Q: What surface does this minibinder cover on FAM136A from sea urchins (Euechinoidea)?

The target sequence: MADSVSAALHECQSKVDSGMKSLLNDLDNTVLRKLQKEMYLCSARCCDQSSGDRQGCIQRCQQPAQQTEEYVQKELTDFLDRLQRCTLQCQDEAKDKIRDKMSSADEAKVRKNLEGCLIKCGDKHTAMFPALNKRLTDYVNQLL

The starting binder: MKKSLIEELEKITEVMKLFKEFLLALLRYFQKKYFNGGPSPEEVEEARKEYQRAFKEYEKFSE

Backbone model:
């Protein structure tokens, strides 16, 4: 039974890890490369100016990339915080069922319920990746 | 046993905390392509190892 809880946790983490890596790779290949290219082209145009405000011009070219970094960081931090709260809720439900005198059958039932709860957390959050991908992609496209 | 199960839950909490910290480190490293700064590859690998060690400790405890 303990192996089953660890297997459920591993499955949850593996799905989230794989989904996050796929999300980041997709963002890189679709919109972040375009953002980076535009930043360099914008900076190059600043070098065509004869006035002394070149550094300020270049700094302004970097603002869309800085805004993107902050948004992606916030959204993915919020996502991982939600996953953590989901698994904490599973643990709290298991704690509520722990008693001083528990049979092996009672303990097995608590463990089985915890397994299912952790798997649901993983499935729920993995299902959010398409919507998260769209939200991040839309944000970057609005800055391009 | 009640005490053992409670201790197992505490280990799961630590594993999830370190997993989150690892993925956030990976995110900052990924963003390094577009911005200066962020963790080195060694810092990301250390975060991964901390998560993996905690998970292996949990597995051994739960056996």
């Amino acid at each position: 039974m303990a192996d089953s809880v660890s297997a459920a946790l591993h499955e949850c983490q593996s799905k989230v890890d794989s989904g996050m890596k796929s999300l980041l790779n997709d963002l890189d290949n679709t919109v972040l490369r375009k953002l980076q290219k535009e930043m360099y082209l914008c900076s190059a145009r600043c070098c065509d100016q004869s006035s002394g405000d070149r550094q300020g011009c270049i700094q302004r070219c970097q603002q869309p990339a800085q805004q993107t970094e902050e948004y992606v960081q916030k959204e993915l931090t919020d996502f991982l915080d939600r996953l953590q709260r989901c698994t904490l809720q599973c643990q709290d439900e298991a704690k509520d069922k722990i008693r001083d005198k528990m049979s092996s059958a009672d303990e097995a039932k608590v463990r089985k319920n915890l397994e299912g709860c952790l798997i649901k957390c993983g499935d729920k959050h993995t299902a959010m990746f398409p919507a998260l991908n769209k939200r991040l992609t839309d944000y970057v496209n609005q800055l391009l | 046993m009640k005490k053992s199960l409670i201790e197992e839950l505490e280990k799961i909490t630590e594993v999830m905390k370190l997993f989150k910290e690892f993925l956030l480190a990976l995110l900052r490293y990924f963003q390094k392509k577009y911005f200066n700064g962020g963790p080195s590859p060694e810092e990301v690998e250390e975060a991964r190892k901390e998560y993996q060690r905690a998970f292996k400790e949990y597995e051994k405890f739960s056996e």

A: It covers a long, mostly helical face where hydrophobic side chains mix with charged and polar ones. The binder's first helix runs from target Ile98 and Arg111 to target Leu32 and Ala65, while its second helix meets the target around Leu9. All structures and binding changes here come from computation, with no measurement to confirm them.

Q: Each trial alters the working design, the best binder so far. Does the first, Ile6 to Leu with Phe35 to Ile, compromise binding?

A: No, it is predicted to match the start. Binder position 6 still rests on target Ile98, and position 35 on target Ala65 and Glu69. Both stay hydrophobic and keep their partners. Neither replacement is kept.

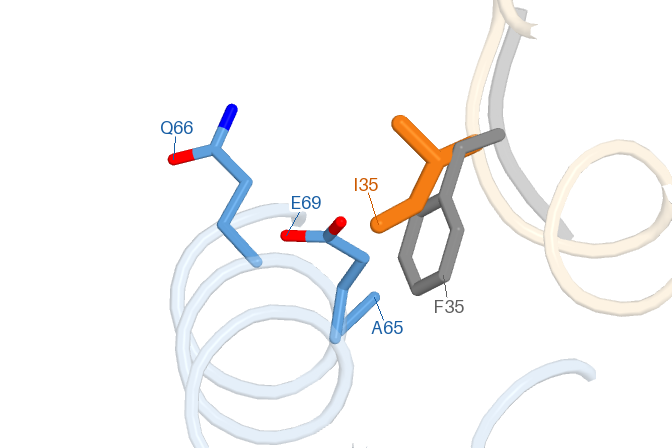
Binder Phe35 to Ile near target Ala65, Gln66 and Glu69, with the old side chain gray, the new one orange and target residues blue. Here and below, any dashes link polar atoms that lie close in one sampled model; the text goes by what most predictions agree on, which may be fewer bonds.

Q: Does Phe30 to Leu with Gln31 to Leu loosen the binder's hold?

A: No, the predicted hold becomes firmer. Binder position 30 keeps target Leu24 but leaves Asp28 and Leu32. Position 31 trades a hydrogen bond to the backbone of target Glu69 for packing against target Leu24. Gathering leucines around a hydrophobic residue may help, though neither replacement can be credited alone. Both enter the working design.

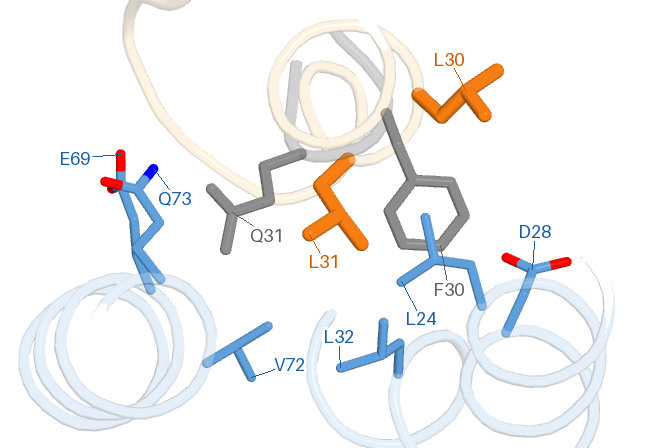
Binder Phe30 to Leu and Gln31 to Leu near target Leu24, Asp28, Leu32 and Glu69.

Q: Should I worry that Leu30 to His with Gly37 to Pro might wreck binding?

A: Yes, binding is predicted to worsen greatly. Binder His30 still meets target Leu24, and Pro37 gains packing and a backbone hydrogen bond with target Gln62. A polar ring may suit that leucine poorly, or proline may restrict the binder's loop; this trial cannot separate the two.

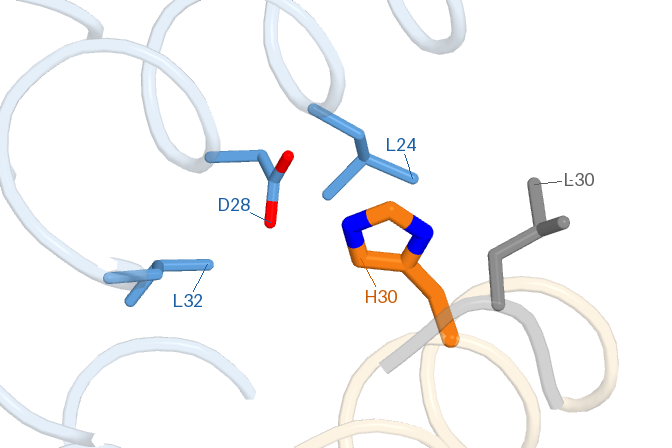
Binder Leu30 to His near target Leu24, Asp28 and Leu32.

Q: What's the verdict on Leu5 to Met with Lys17 to Asp?

A: Neutral, with predicted binding about the same. Binder Met5 keeps target Ile98 and exchanges Arg111 for Glu107 and Val110. Binder Asp17 hydrogen-bonds to target Gln84, which the lysine only grazes, while binder Lys20 loses its packing there. Gains and losses may cancel, and neither replacement is kept.

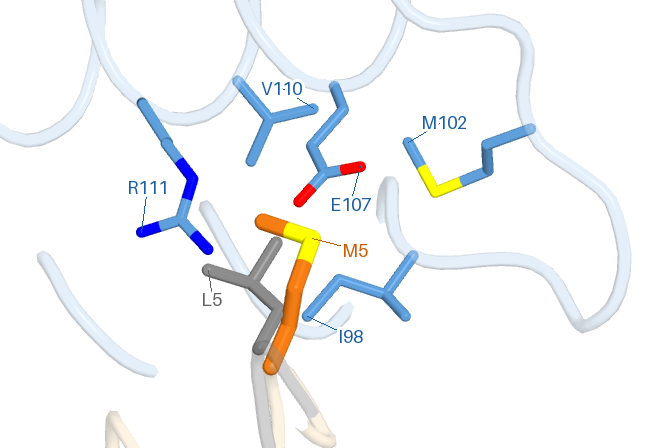
Binder Leu5 to Met near target Ile98, Glu107, Val110 and Arg111.

Q: What is the expected outcome of Phe35 to Ile alone?

A: Probably diminished binding. In the working design, binder Phe35 spans target Ala65, Thr68 and Glu69. Isoleucine retains only Glu69, though it adds a backbone hydrogen bond to target Gln36. The ring reaches further across the target than in the starting binder, which may be why replacing it now carries a cost.

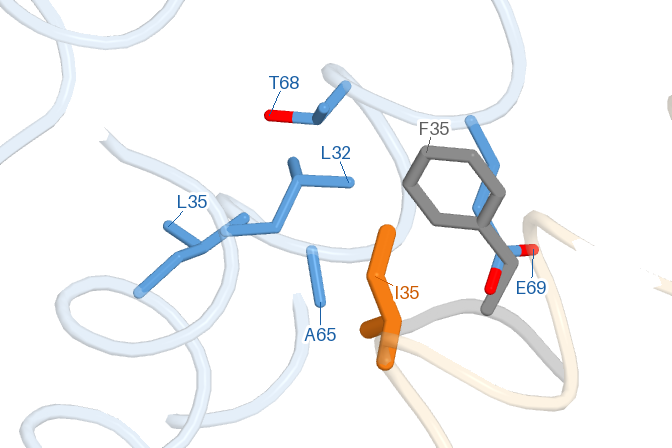
Binder Phe35 to Ile near target Ala65, Thr68 and Glu69, with the old binder overlaid on the new pose.

Q: Does Glu8 to Gln compromise binding relative to the working design?

A: Yes, it is predicted to. Binder Glu8 forms a salt bridge with target Arg111, whereas glutamine offers a neutral hydrogen bond. The two side chains are similar in size, so the negative charge appears to matter.

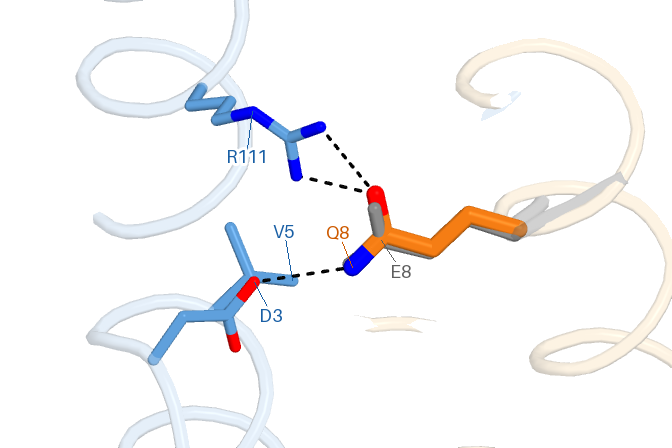
Binder Glu8 to Gln near target Asp3, Val5 and Arg111.

Q: Does Met16 to Thr reduce the hold on the target?

A: No, the modelled hold is about the same. Binder Met16 reaches target Leu9, Gln13, Leu83 and Thr87, while the shorter threonine meets only Gln84. New contacts elsewhere, including a backbone hydrogen bond from binder Leu9 to target Gln91, may compensate. The working design keeps methionine.

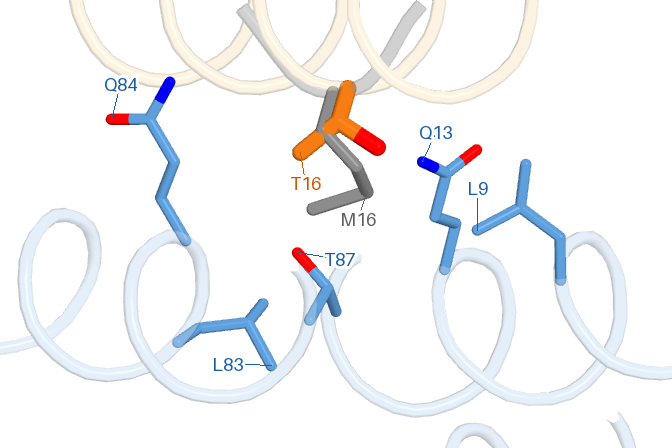
Binder Met16 to Thr near target Leu9, Gln13, Leu83, Gln84 and Thr87.

Q: I'm worried about Ile12 to Ala with Phe35 to Asn. Should I be?

A: Yes, binding is predicted to worsen. Binder Ile12 sits against target Leu9 and Gln91, which alanine hardly reaches, and binder Asn35 finds no lasting partner. Both sites lose hydrophobic bulk, so either could be responsible.

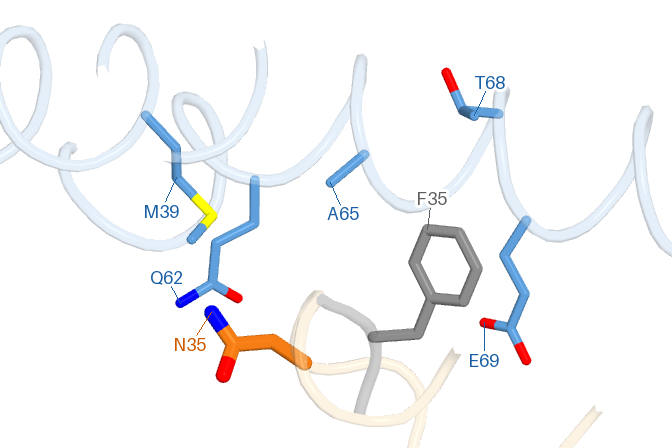
Binder Phe35 to Asn near target Ala65, Thr68 and Glu69.

Q: What's the verdict on Glu8 to Phe?

A: Unfavorable, with much weaker predicted binding. The ring touches target Val5, but the salt bridge to target Arg111 disappears, as does binder Leu5's packing against that arginine. Unlike glutamine, phenylalanine cannot even preserve the hydrogen bond, which may explain the larger loss.

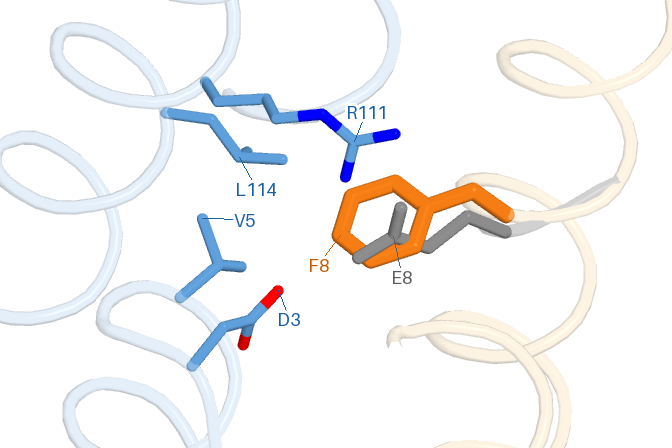
Binder Glu8 to Phe near target Val5, Arg111 and Leu114.

Q: What outcome is expected from Phe19 to Arg with Lys20 to Met?

A: Probably greatly diminished binding. Binder Phe19 lies across target Gln13, Val16 and Asp17; arginine forms a salt bridge with Asp17 but loses Val16. Binder Met20 touches target Leu80 and Leu83, giving up lysine's salt bridge to Asp81 and hydrogen bond to Gln84. The new charge pair apparently cannot repay the combined losses.

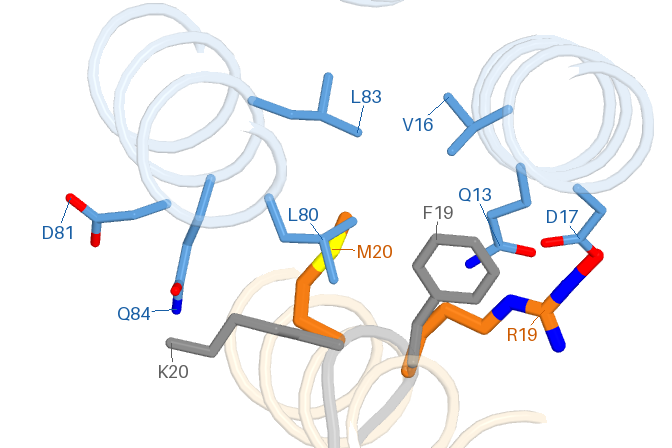
Binder Phe19 to Arg and Lys20 to Met near target Val16, Asp17, Leu80 and Asp81.

Q: Does Arg28 to Asn compromise binding?

A: Yes, predicted binding is weaker. Binder Arg28 leans against target Gln73, and asparagine makes a hydrogen bond there instead. Neighboring binder Leu27 also loses target Met20 and Leu24. The lost packing may outweigh a hydrogen bond that must compete with water.

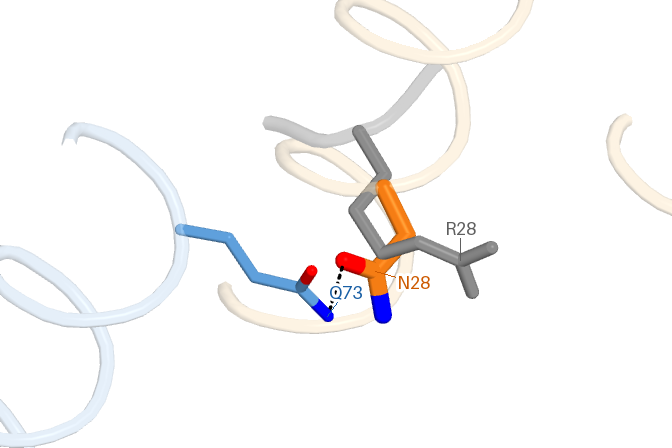
Binder Arg28 to Asn near target Gln73.

Q: Does Leu23 to Lys loosen the hold?

A: Yes, the computed hold is reduced. Binder Leu23 touches target Asp17, Met20 and Leu80. Lysine gains a salt bridge with Asp17 but leaves both hydrophobic partners, and the binder shifts on the target. A charge may be costly to accommodate beside those nonpolar side chains.

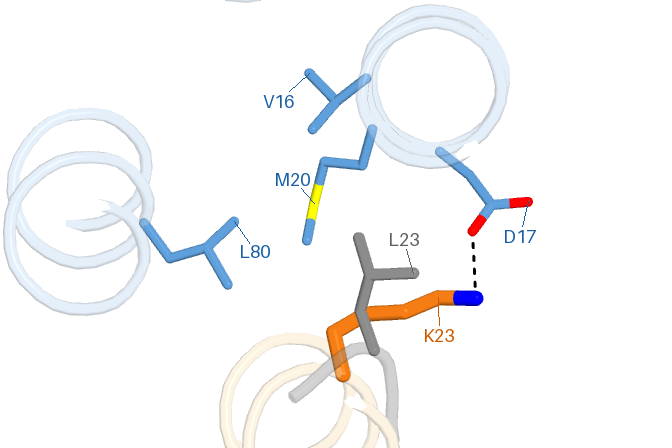
Binder Leu23 to Lys near target Asp17, Met20 and Leu80.

Q: Should I worry about Phe19 to Ile?

A: Yes, binding is predicted to worsen sharply. Isoleucine keeps target Gln13 but loses Val16 and Asp17, and binder Val15 and Met16 lose packing too. Being hydrophobic seems insufficient here: the site appears to need the ring's reach and broad face.

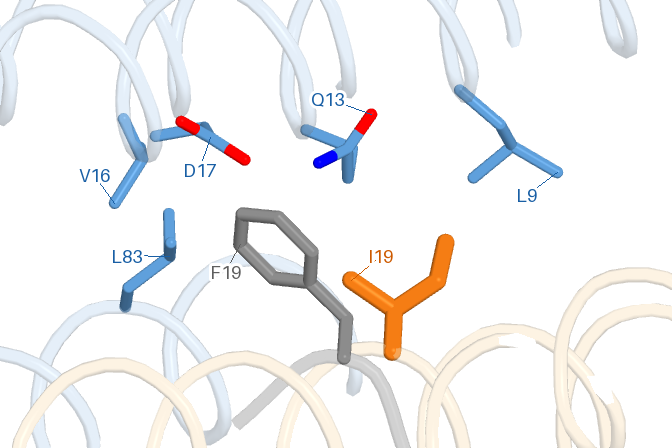
Binder Phe19 to Ile near target Gln13, Val16 and Asp17.

Q: What's the verdict on Leu23 to Phe with Arg28 to Glu?

A: Unfavorable, with far weaker predicted binding. Binder Phe23 keeps target Asp17 and Met20 but exchanges Leu80 for Lys21, while binder Glu28 loses touch with target Gln73. The ring may be too bulky, or the loss at position 28 may dominate; their effects cannot be separated.

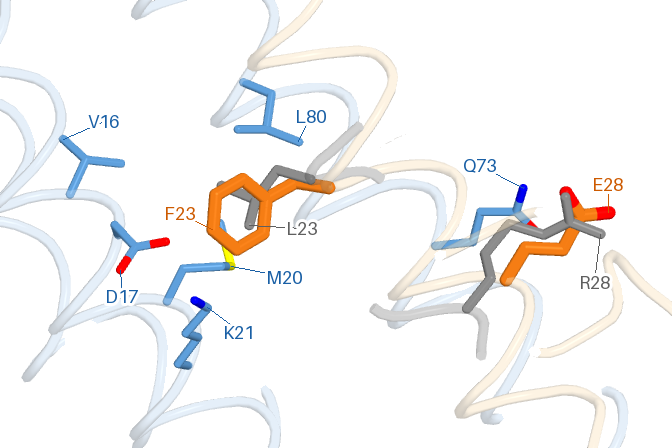
Binder Leu23 to Phe and Arg28 to Glu near target Met20, Lys21, Gln73 and Leu80.

Q: What is the expected outcome of Leu23 to Ala?

A: Probably unchanged binding. Alanine retains target Leu80 and gives up Asp17 and Met20, with no contacts changing elsewhere. Leucine's bulk thus seems dispensable, suggesting that lysine's penalty comes from its charge or the shifted pose more than from lost packing. The working design keeps leucine.

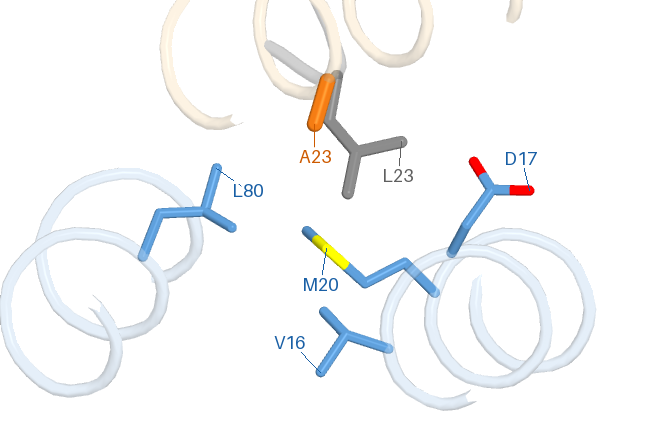
Binder Leu23 to Ala near target Asp17, Met20 and Leu80.

Q: Does Gly38 to Lys compromise binding?

A: No, it is a predicted improvement, and it joins the working design. Neither residue at this binder loop position has a stable target partner, so direct contacts do not explain the gain. Elsewhere, binder Leu26 gains target Lys21 and binder Leu31 gains target Glu69, while binder Lys33 loses its salt bridge to target Asp28. The loop may influence how the adjoining helix settles.

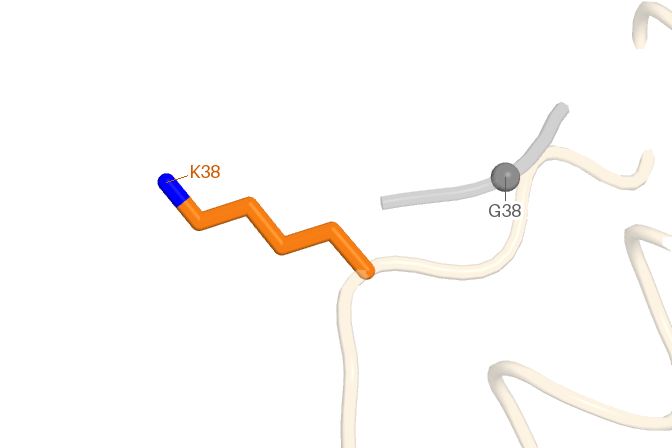
Binder Gly38 to Lys, with the old binder overlaid on the new pose and no target residue near enough to draw.

Q: Does Glu8 to Gln with Phe35 to Ile reduce this new working design's hold?

A: Yes, the predicted hold is reduced. Binder Gln8 hydrogen-bonds to target Asp3 and Arg111 in place of the salt bridge. Binder Ile35 keeps target Leu32, Ala65 and Glu69 but misses Leu35 and Thr68. This agrees with the earlier trials of each replacement alone.

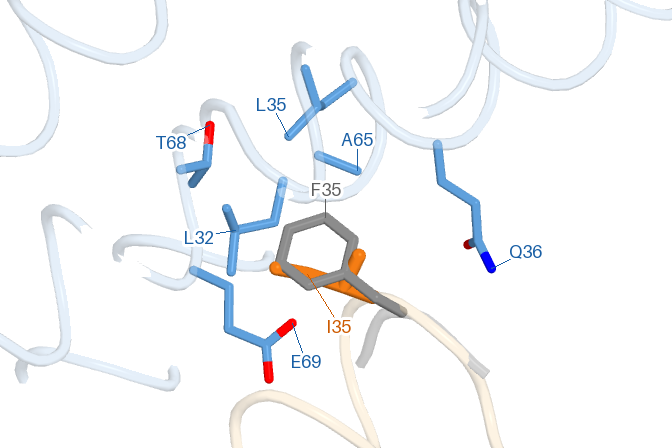
Binder Phe35 to Ile near target Leu32, Leu35, Ala65, Thr68 and Glu69.

Q: I'm worried Gly37 to Pro alone might harm binding. Should I be?

A: Yes, binding is predicted to fall steeply. Proline gains target Met39 and Tyr40, but binder Leu23, Leu26 and Tyr34 lose packing along the helix. Glycine permits backbone angles that proline cannot adopt, so the loop may need that freedom. Proline could also account for the earlier loss alongside binder His30.

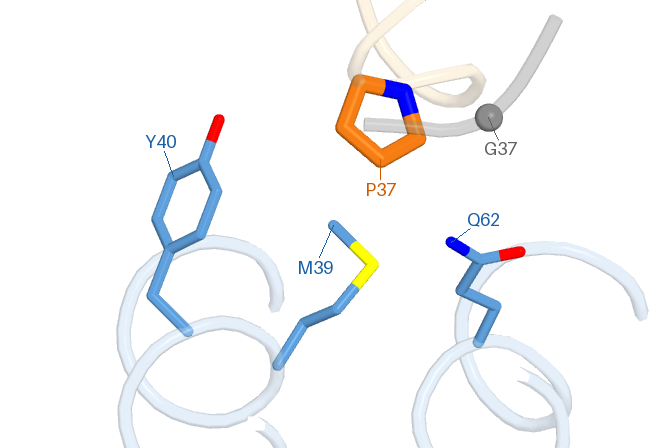
Binder Gly37 to Pro near target Met39, Tyr40 and Gln62, with the old binder overlaid on the new pose.

Q: What's the verdict on Ile12 to Ser?

A: Unfavorable, with much weaker predicted binding. Serine hydrogen-bonds to target Gln91 but gives up isoleucine's packing against target Leu9 and Gln91. A small polar side chain probably leaves that patch poorly filled.

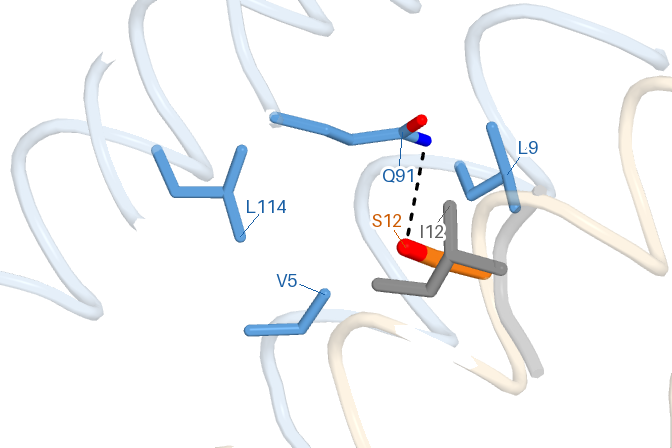
Binder Ile12 to Ser near target Val5, Leu9, Gln91 and Leu114.

Q: Which design is best overall?

A: The one carrying Phe30 to Leu, Gln31 to Leu and Gly38 to Lys. It is predicted to bind far better than the start, and its interface is modelled with confidence.

Its sequence: MKKSLIEELEKITEVMKLFKEFLLALLRYLLKKYFNGKPSPEEVEEARKEYQRAFKEYEKFSE

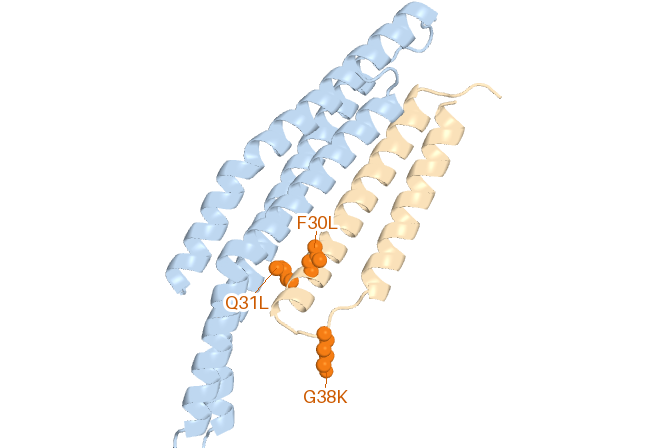
The final complex, with the target pale blue, the binder pale orange and side chains that differ from the start as orange spheres.

Q: What does this target want from a binder?

A: The predictions favor a long helix with well-fitted hydrophobic side chains: binder Ile12 against target Leu9 and Gln91, an aromatic ring at binder position 19 over target Gln13, Val16 and Asp17, and another at binder position 35 between target Leu32 and Thr68. They also favor a negative charge at binder position 8, facing target Arg111.

Within the binder, they support the leucine pair at 30 and 31, arginine at 28, glycine at 37 and lysine at 38. Binder Lys20 pairs with target Asp81, though its contribution is never isolated. Binder positions 16 and 23 tolerate threonine and alanine respectively, so touching the target does not make a side chain essential.

On the binder, the predictions argue against proline at 37, lysine at 23, removing the charge at 8, and shrinking 12, 19 or 35. A new hydrogen bond or salt bridge is not expected to help when it comes at the expense of well-fitted packing.